# Fitting a minibinder to ribosomal protein S6e

How does a small protein hold on to a surface that water already suits? This site on the 30S ribosomal protein S6e from Candidatus Altarchaeales mixes charged and polar side chains with glycines and a few hydrophobic groups. A binder has to make up for the water it displaces from each polar group it covers.

The target sequence, possibly one domain of the protein: MAVKQIGFKLVMNDGENKKTYQIALDEKKSENFMNFGIGDKVDCSVIGIPGYEVKITGGSDIAGFPMKKGIHQERAGVMVGEGRDRKRRTYAGERTHKNTSQINAKIIKKGDVPIEEILEKISPKKEK

The starting minibinder, 64 residues long: SNYRAVDENGTLWIFMRRYTIRVERDGDMFVVVLRDLYGRERGWPWLEREDAVMYANQLVEEKQ

Predicted complex (target, then binder):
């Protein structure tokens, strides 16, 4: 890997207004989002987004492999498909860990402050 | 600009100049797959199709 990533990216969908929000989490905030599985609900106060709760819907590891329910290792090959379309596909485990690069989530509880305002304050705004 | 189509399996395809994005079912989940010109693929799974489509649209914006 030529590119180093200190923490992971959190992608949050808001189904009510049909918007997707993203934030890069530093190492400390990323540690507070470790060891959660697909389907788990997480209080976002631990990453500086008070009043919000999200449901983990998926994610990917640093190599780009998607998380899959039922995979208890950090990475595993699984035979998928049927007949001559059957092939081995590599998946990341169902739980977040140190090699996760992105977590996909859905907002299920909203706080008093609009998410856009919170993300503006806590996001590192760097344009290169 | 991009071209969009839904195939017979319900897979949404988005064709771009340097990428192809698809939203396909994978068991109980829907995966957004990004394919580059070299055939390399990355996948991002979602529990609901609507959420996967929302993310696919975000990728279109990012890759334009």

All structures and binding changes here come from computation, not experiment. Each candidate is built on the best design so far, the parent, and compared with it. Swaps are always in the binder, and the residues they contact belong to the target.

## W to F at position 46

In the binder's fifth strand, W46 rests against the target's V11, N13 and N104. Swapping it for phenylalanine is predicted to impair binding. No reliable pose emerges, but the smaller ring may cover too little of this patch.

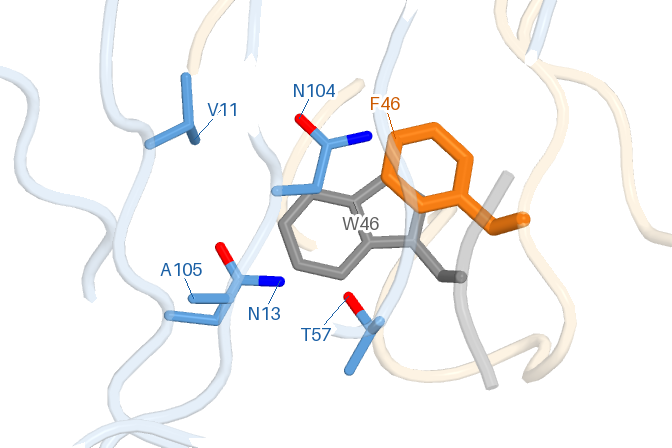
W to F at position 46, with the old side chain gray, the new one orange and target residues, including V11, N13 and N104, blue. Here and below, any dashes link polar atoms that lie close in one sampled model; the text counts only contacts that most of the models share.

## D to L at position 51

D51, on the binder's helix, hydrogen bonds to N13 through both backbone and side chain and forms a salt bridge with K106. Leucine brings a predicted loss. The complex cannot be modelled with confidence, plausibly because leucine offers these partners neither charge nor polarity.

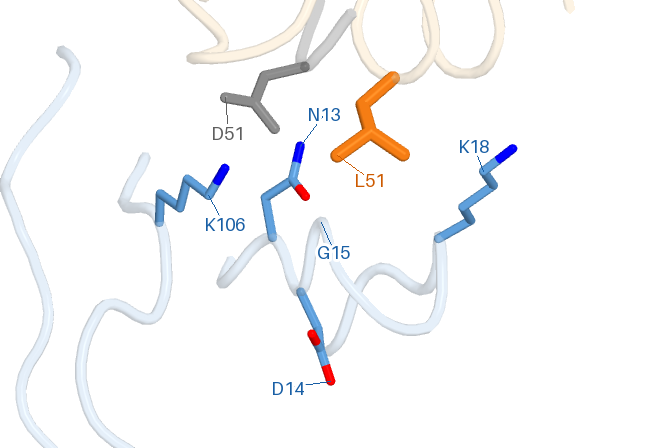
D to L at position 51, near the target's N13 and K106.

## V to Y at position 33

V33, in the fourth strand, has no consistent contact with the target. Tyrosine is predicted to improve binding greatly, and this candidate becomes the parent. Y33 hydrogen bonds to R89, while the binder's D26, M29 and V31 gain packing against Y91, K68 and P66, respectively. The longer side chain seems to bridge a gap and settle its neighbours.

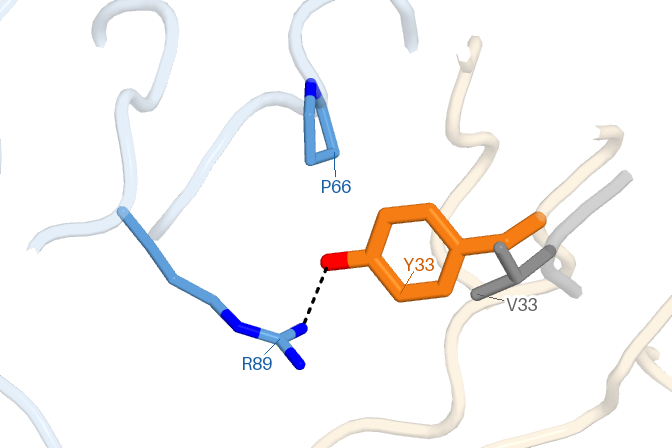
V to Y at position 33, with the target's P66 and R89.

## R to K at position 22

R22, in the third strand, lies near another positive charge, the target's R89. Lysine is predicted to be neutral, so the parent stays. The like charges remain close, and any repulsion presumably persists.

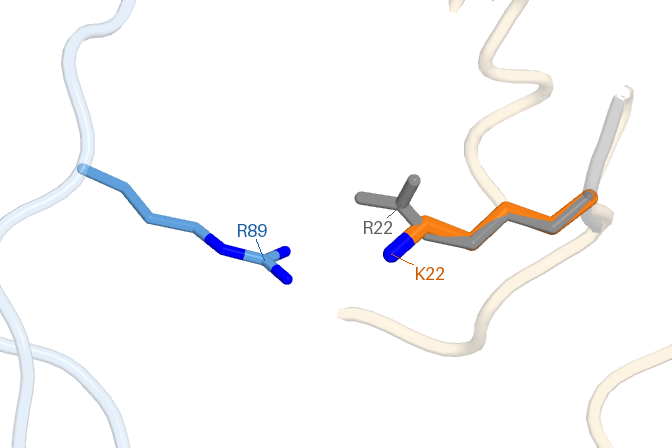
R to K at position 22, beside the target's R89.

## D to S at position 51

Serine replaces the aspartate that engages N13 and K106. The candidate scores below the parent. S51 keeps a hydrogen bond to N13 but loses K106, which pairs with the binder's E48 instead. That substitute salt bridge apparently cannot match one residue holding both partners.

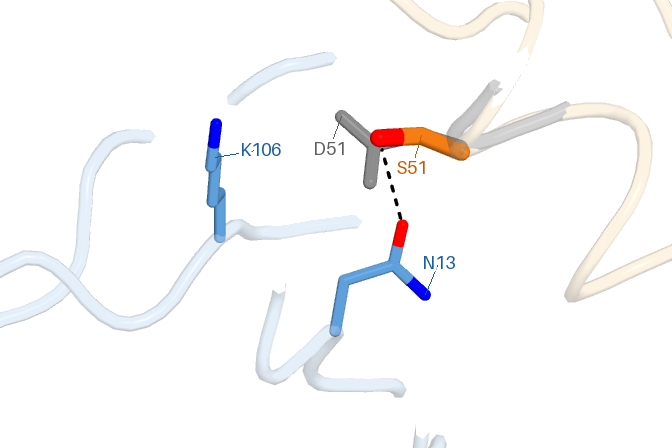
D to S at position 51, with the target's N13 and K106.

## M to A at position 29, R to L at 42, M to Q at 54

In the parent's strands, M29 touches K68, and R42 touches G64 and hydrogen bonds to the I62 backbone. On the helix, M54 lies against N13, K18 and K19. Together the swaps leave predicted binding about level, and none is kept. A29 loses contact, L42 retains only G64, and Q54 adds hydrogen bonds to N13, T20 and the K19 backbone. Gains and losses may cancel.

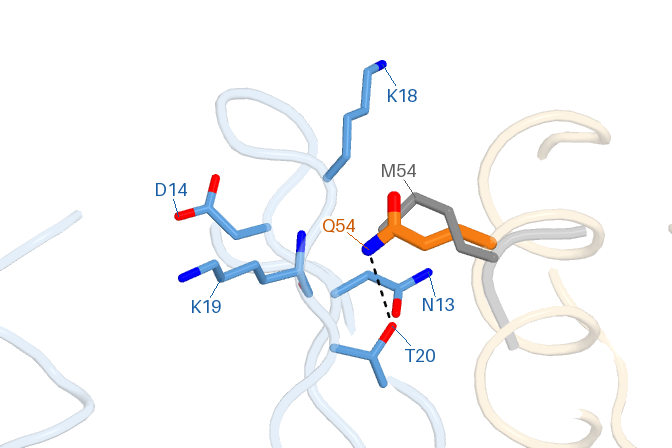
M to Q at position 54, among the target's N13, K18, K19 and T20.

## D to K at position 26

D26, in the third strand, forms a salt bridge with K68 and both touches and hydrogen bonds to Y91. Lysine is expected to reduce affinity sharply. No trustworthy pose results, and the likely cause is a positive charge facing the target's own lysine.

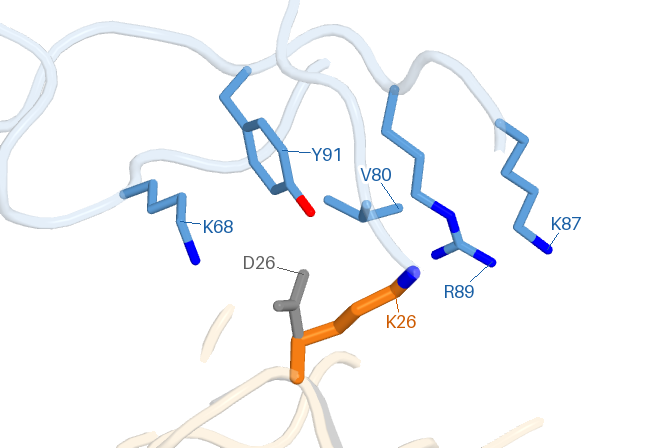
D to K at position 26, laid onto the parent's pose near the target's K68, R89 and Y91.

## E to Q at position 24, L to V at 47, E to D at 50

E24 in the third strand and E50 on the helix form salt bridges with R89 and K18, respectively, while the loop residue L47 contacts I38 and T57. The combination is predicted to be deleterious. Both bridges vanish, V47 reaches only T57, and the binder's Y33 loses its bond to R89. Lost charge and shorter reach could both contribute.

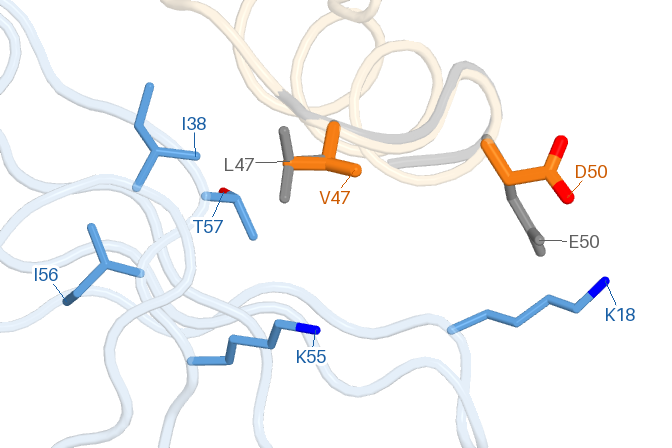
L to V at position 47 and E to D at 50, with the target's K18, I38 and T57.

## Y to F at position 3

Y3, in the first strand, makes no lasting contact with the target. Phenylalanine scores about level with the parent and is not kept. It makes no lasting contact either, so the hydroxyl probably matters little here.

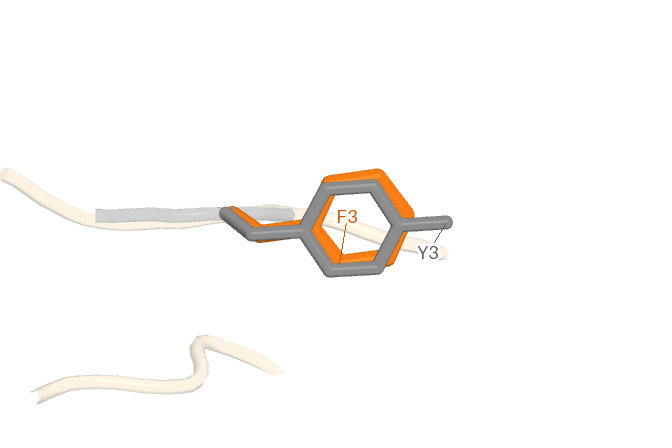
Y to F at position 3, with no target residue close enough to draw.

## W to L at position 44

W44, in the fifth strand, leans on Q102 and hydrogen bonds to it. Leucine yields a predicted gain and is carried forward. It keeps the packing without the hydrogen bond, while the binder's R42 gains a bond to S101 and its V31 eases away from P66. These contacts do not clearly explain the gain.

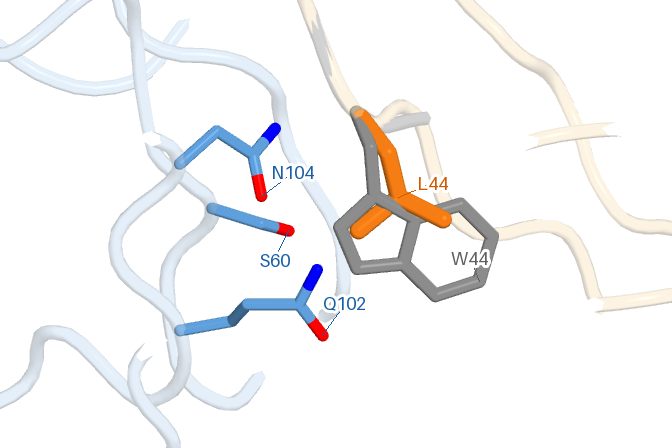
W to L at position 44, near the target's S60, Q102 and N104.

## E to Q at position 62

E62, on the helix, hydrogen bonds to Q22. Glutamine is expected to leave affinity about the same, and the parent stands. The bond survives, which suggests that it needs no charge.

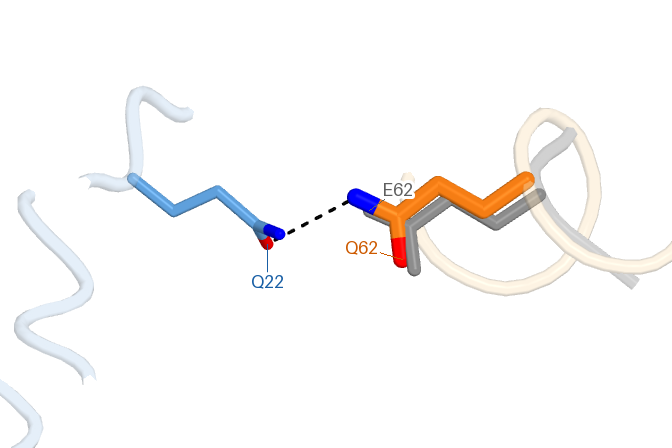
E to Q at position 62, beside the target's Q22.

## M to V at position 29, L to S at 47, E to L at 62

Here M29 contacts K68 and Y91, L47 contacts I38 and T57, and E62 bonds to Q22. The three swaps bring a large predicted loss. The new residues at most graze the target, and the binder's D26 loses its salt bridge with K68. The damage may be spread across several sites.

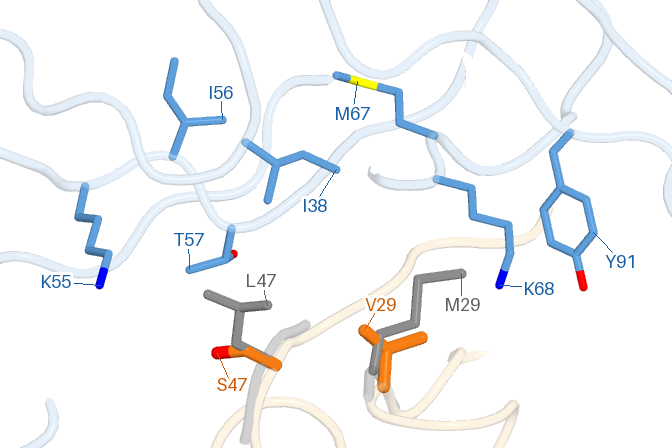
L to S at position 47 and M to V at 29, with the target's I38, T57, K68 and Y91.

## V to I at position 31

V31, in the fourth strand, only brushes P66. Isoleucine is predicted to be neutral and is not adopted. It sits more firmly on P66, but the binder's M29 leaves Y91, perhaps an even trade.

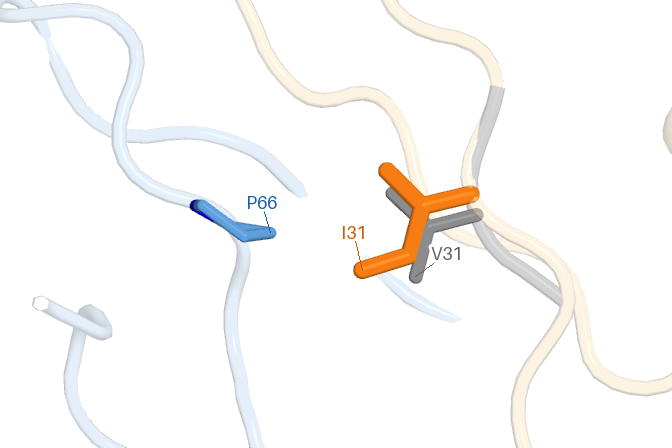
V to I at position 31, next to the target's P66.

## D to W at position 51

Tryptophan takes the place of the aspartate linking N13 and K106. This candidate scores far below the parent. W51 touches K106, but the salt bridge and the bonds to N13 are gone. Taken with leucine and serine, this points to a need for a compact, negatively charged side chain.

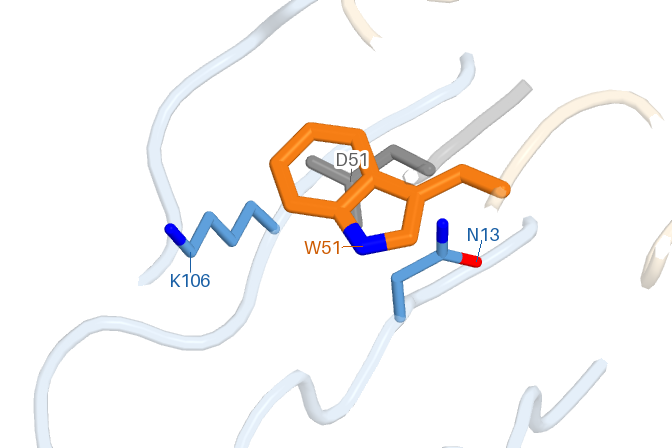
D to W at position 51, with the target's N13 and K106.

## Y to S at position 33

Y33 hydrogen bonds to R89. Serine is predicted to impair binding severely. Like the original valine, it makes no stable contact, so a hydroxyl seems useful only on a side chain long enough to deliver it.

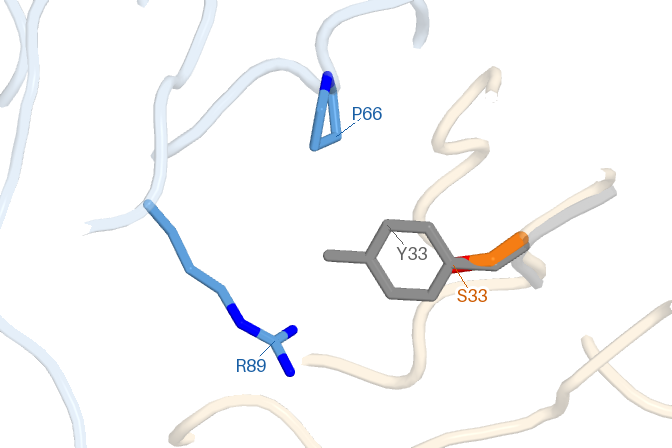
Y to S at position 33, with the target's P66 and R89.

## G to Y at position 43, Y to M at 55, E to N at 62

G43, in the fifth strand, bonds through its backbone to S60 and G64. On the helix, Y55 touches V11 and bonds to Q102, and E62 bonds to Q22. The predicted loss from these swaps is large. No dependable pose is found. Tyrosine might crowd the glycine's close approach, but either helix swap could also be responsible.

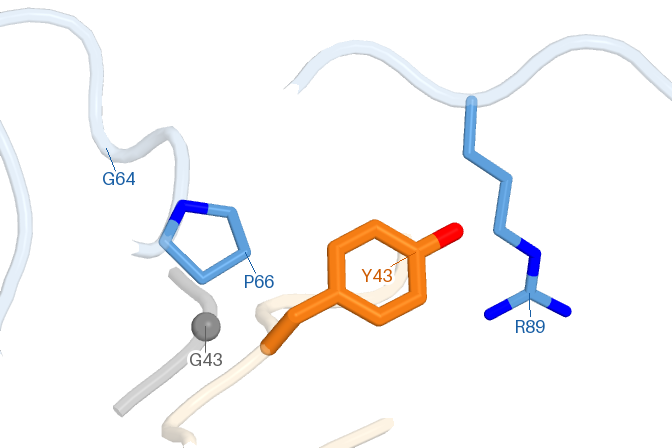
G to Y at position 43, near the target's G64, P66 and R89.

## D to N at position 26, G to M at 43, P to S at 45

D26 engages K68 and Y91, and G43 bonds to S60 and G64. P45, in the fifth strand, lies on G58, G59 and P66, with a backbone bond to N104. The set is expected to reduce affinity greatly. N26 keeps Y91 but loses the salt bridge, and M43 gives up the S60 bond while touching F65 and P66. S45 adds bonds to the G59 and M67 backbones, apparently too little to compensate.

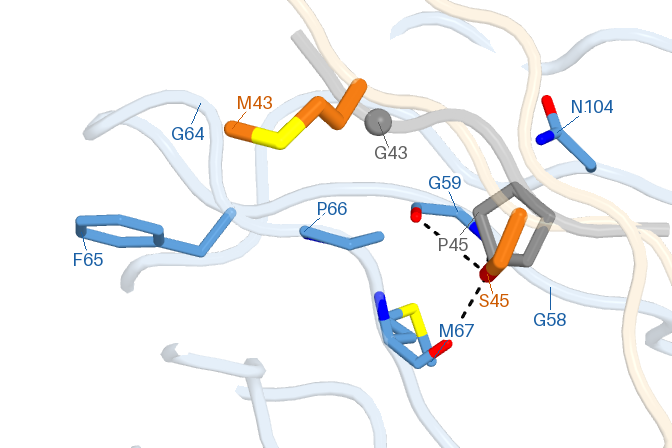
P to S at position 45 and G to M at 43, with the target's G59, G64, P66 and M67.

## L to W at position 44, P to S at 45, Q to V at 58

L44 touches Q102, P45 covers G58, G59 and P66, and the helix residue Q58 meets T20. This combination is predicted to improve binding and becomes the parent. W44 regains its bond to Q102 and touches S60, S45 bonds to the G59 and M67 backbones, and V58 stays on T20. The binder's D28 also gains a salt bridge with K69.

Unlike proline, serine has a backbone NH and a hydroxyl to offer exposed target backbone. That may explain the gain, since tryptophan alone scores below leucine at 44, but no candidate isolates S45 or V58.

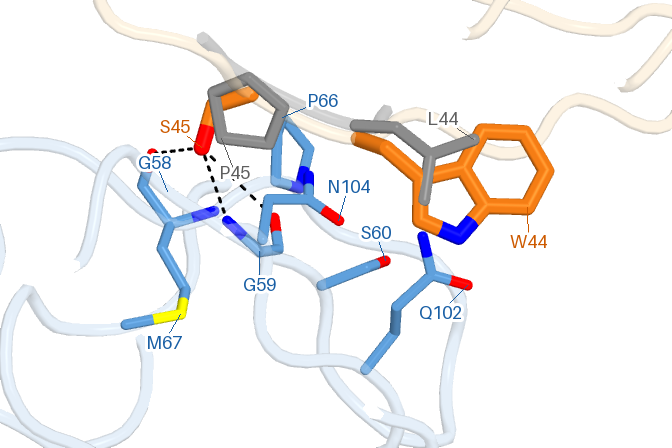
P to S at position 45 and L to W at 44, with the target's G59, S60, M67 and Q102.

## The best design

That candidate is the best overall, with a confidently modelled interface and predicted binding far above the start. It carries V to Y at position 33, P to S at 45 and Q to V at 58, with position 44 back to tryptophan.

Its sequence: SNYRAVDENGTLWIFMRRYTIRVERDGDMFVVYLRDLYGRERGWSWLEREDAVMYANVLVEEKQ

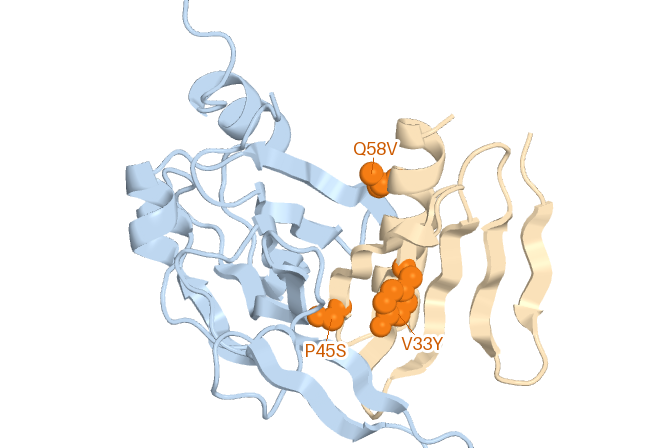
The whole final complex, with the target pale blue, the binder pale orange and side chains that differ from the start as orange spheres.

## What this target wants

The predictions favor acidic residues facing the target's lysines, especially the binder's D26 at K68 and D51 at K106 and N13. They also favor aromatic reach: tyrosine at 33 to meet R89, and tryptophan at 46 to cover V11, N13 and N104.

Evidence from combined swaps is less certain, but supports glycine at 43 and serine at 45 along the target's backbone, and leucine at 47 against I38 and T57. Position 44 accepts leucine or tryptophan, while 3, 22, 31 and 62 tolerate conservative swaps.

The changes to avoid, on these predictions, are reversing the charge at 26, removing it at 51, and shortening the side chains at 33 and 46.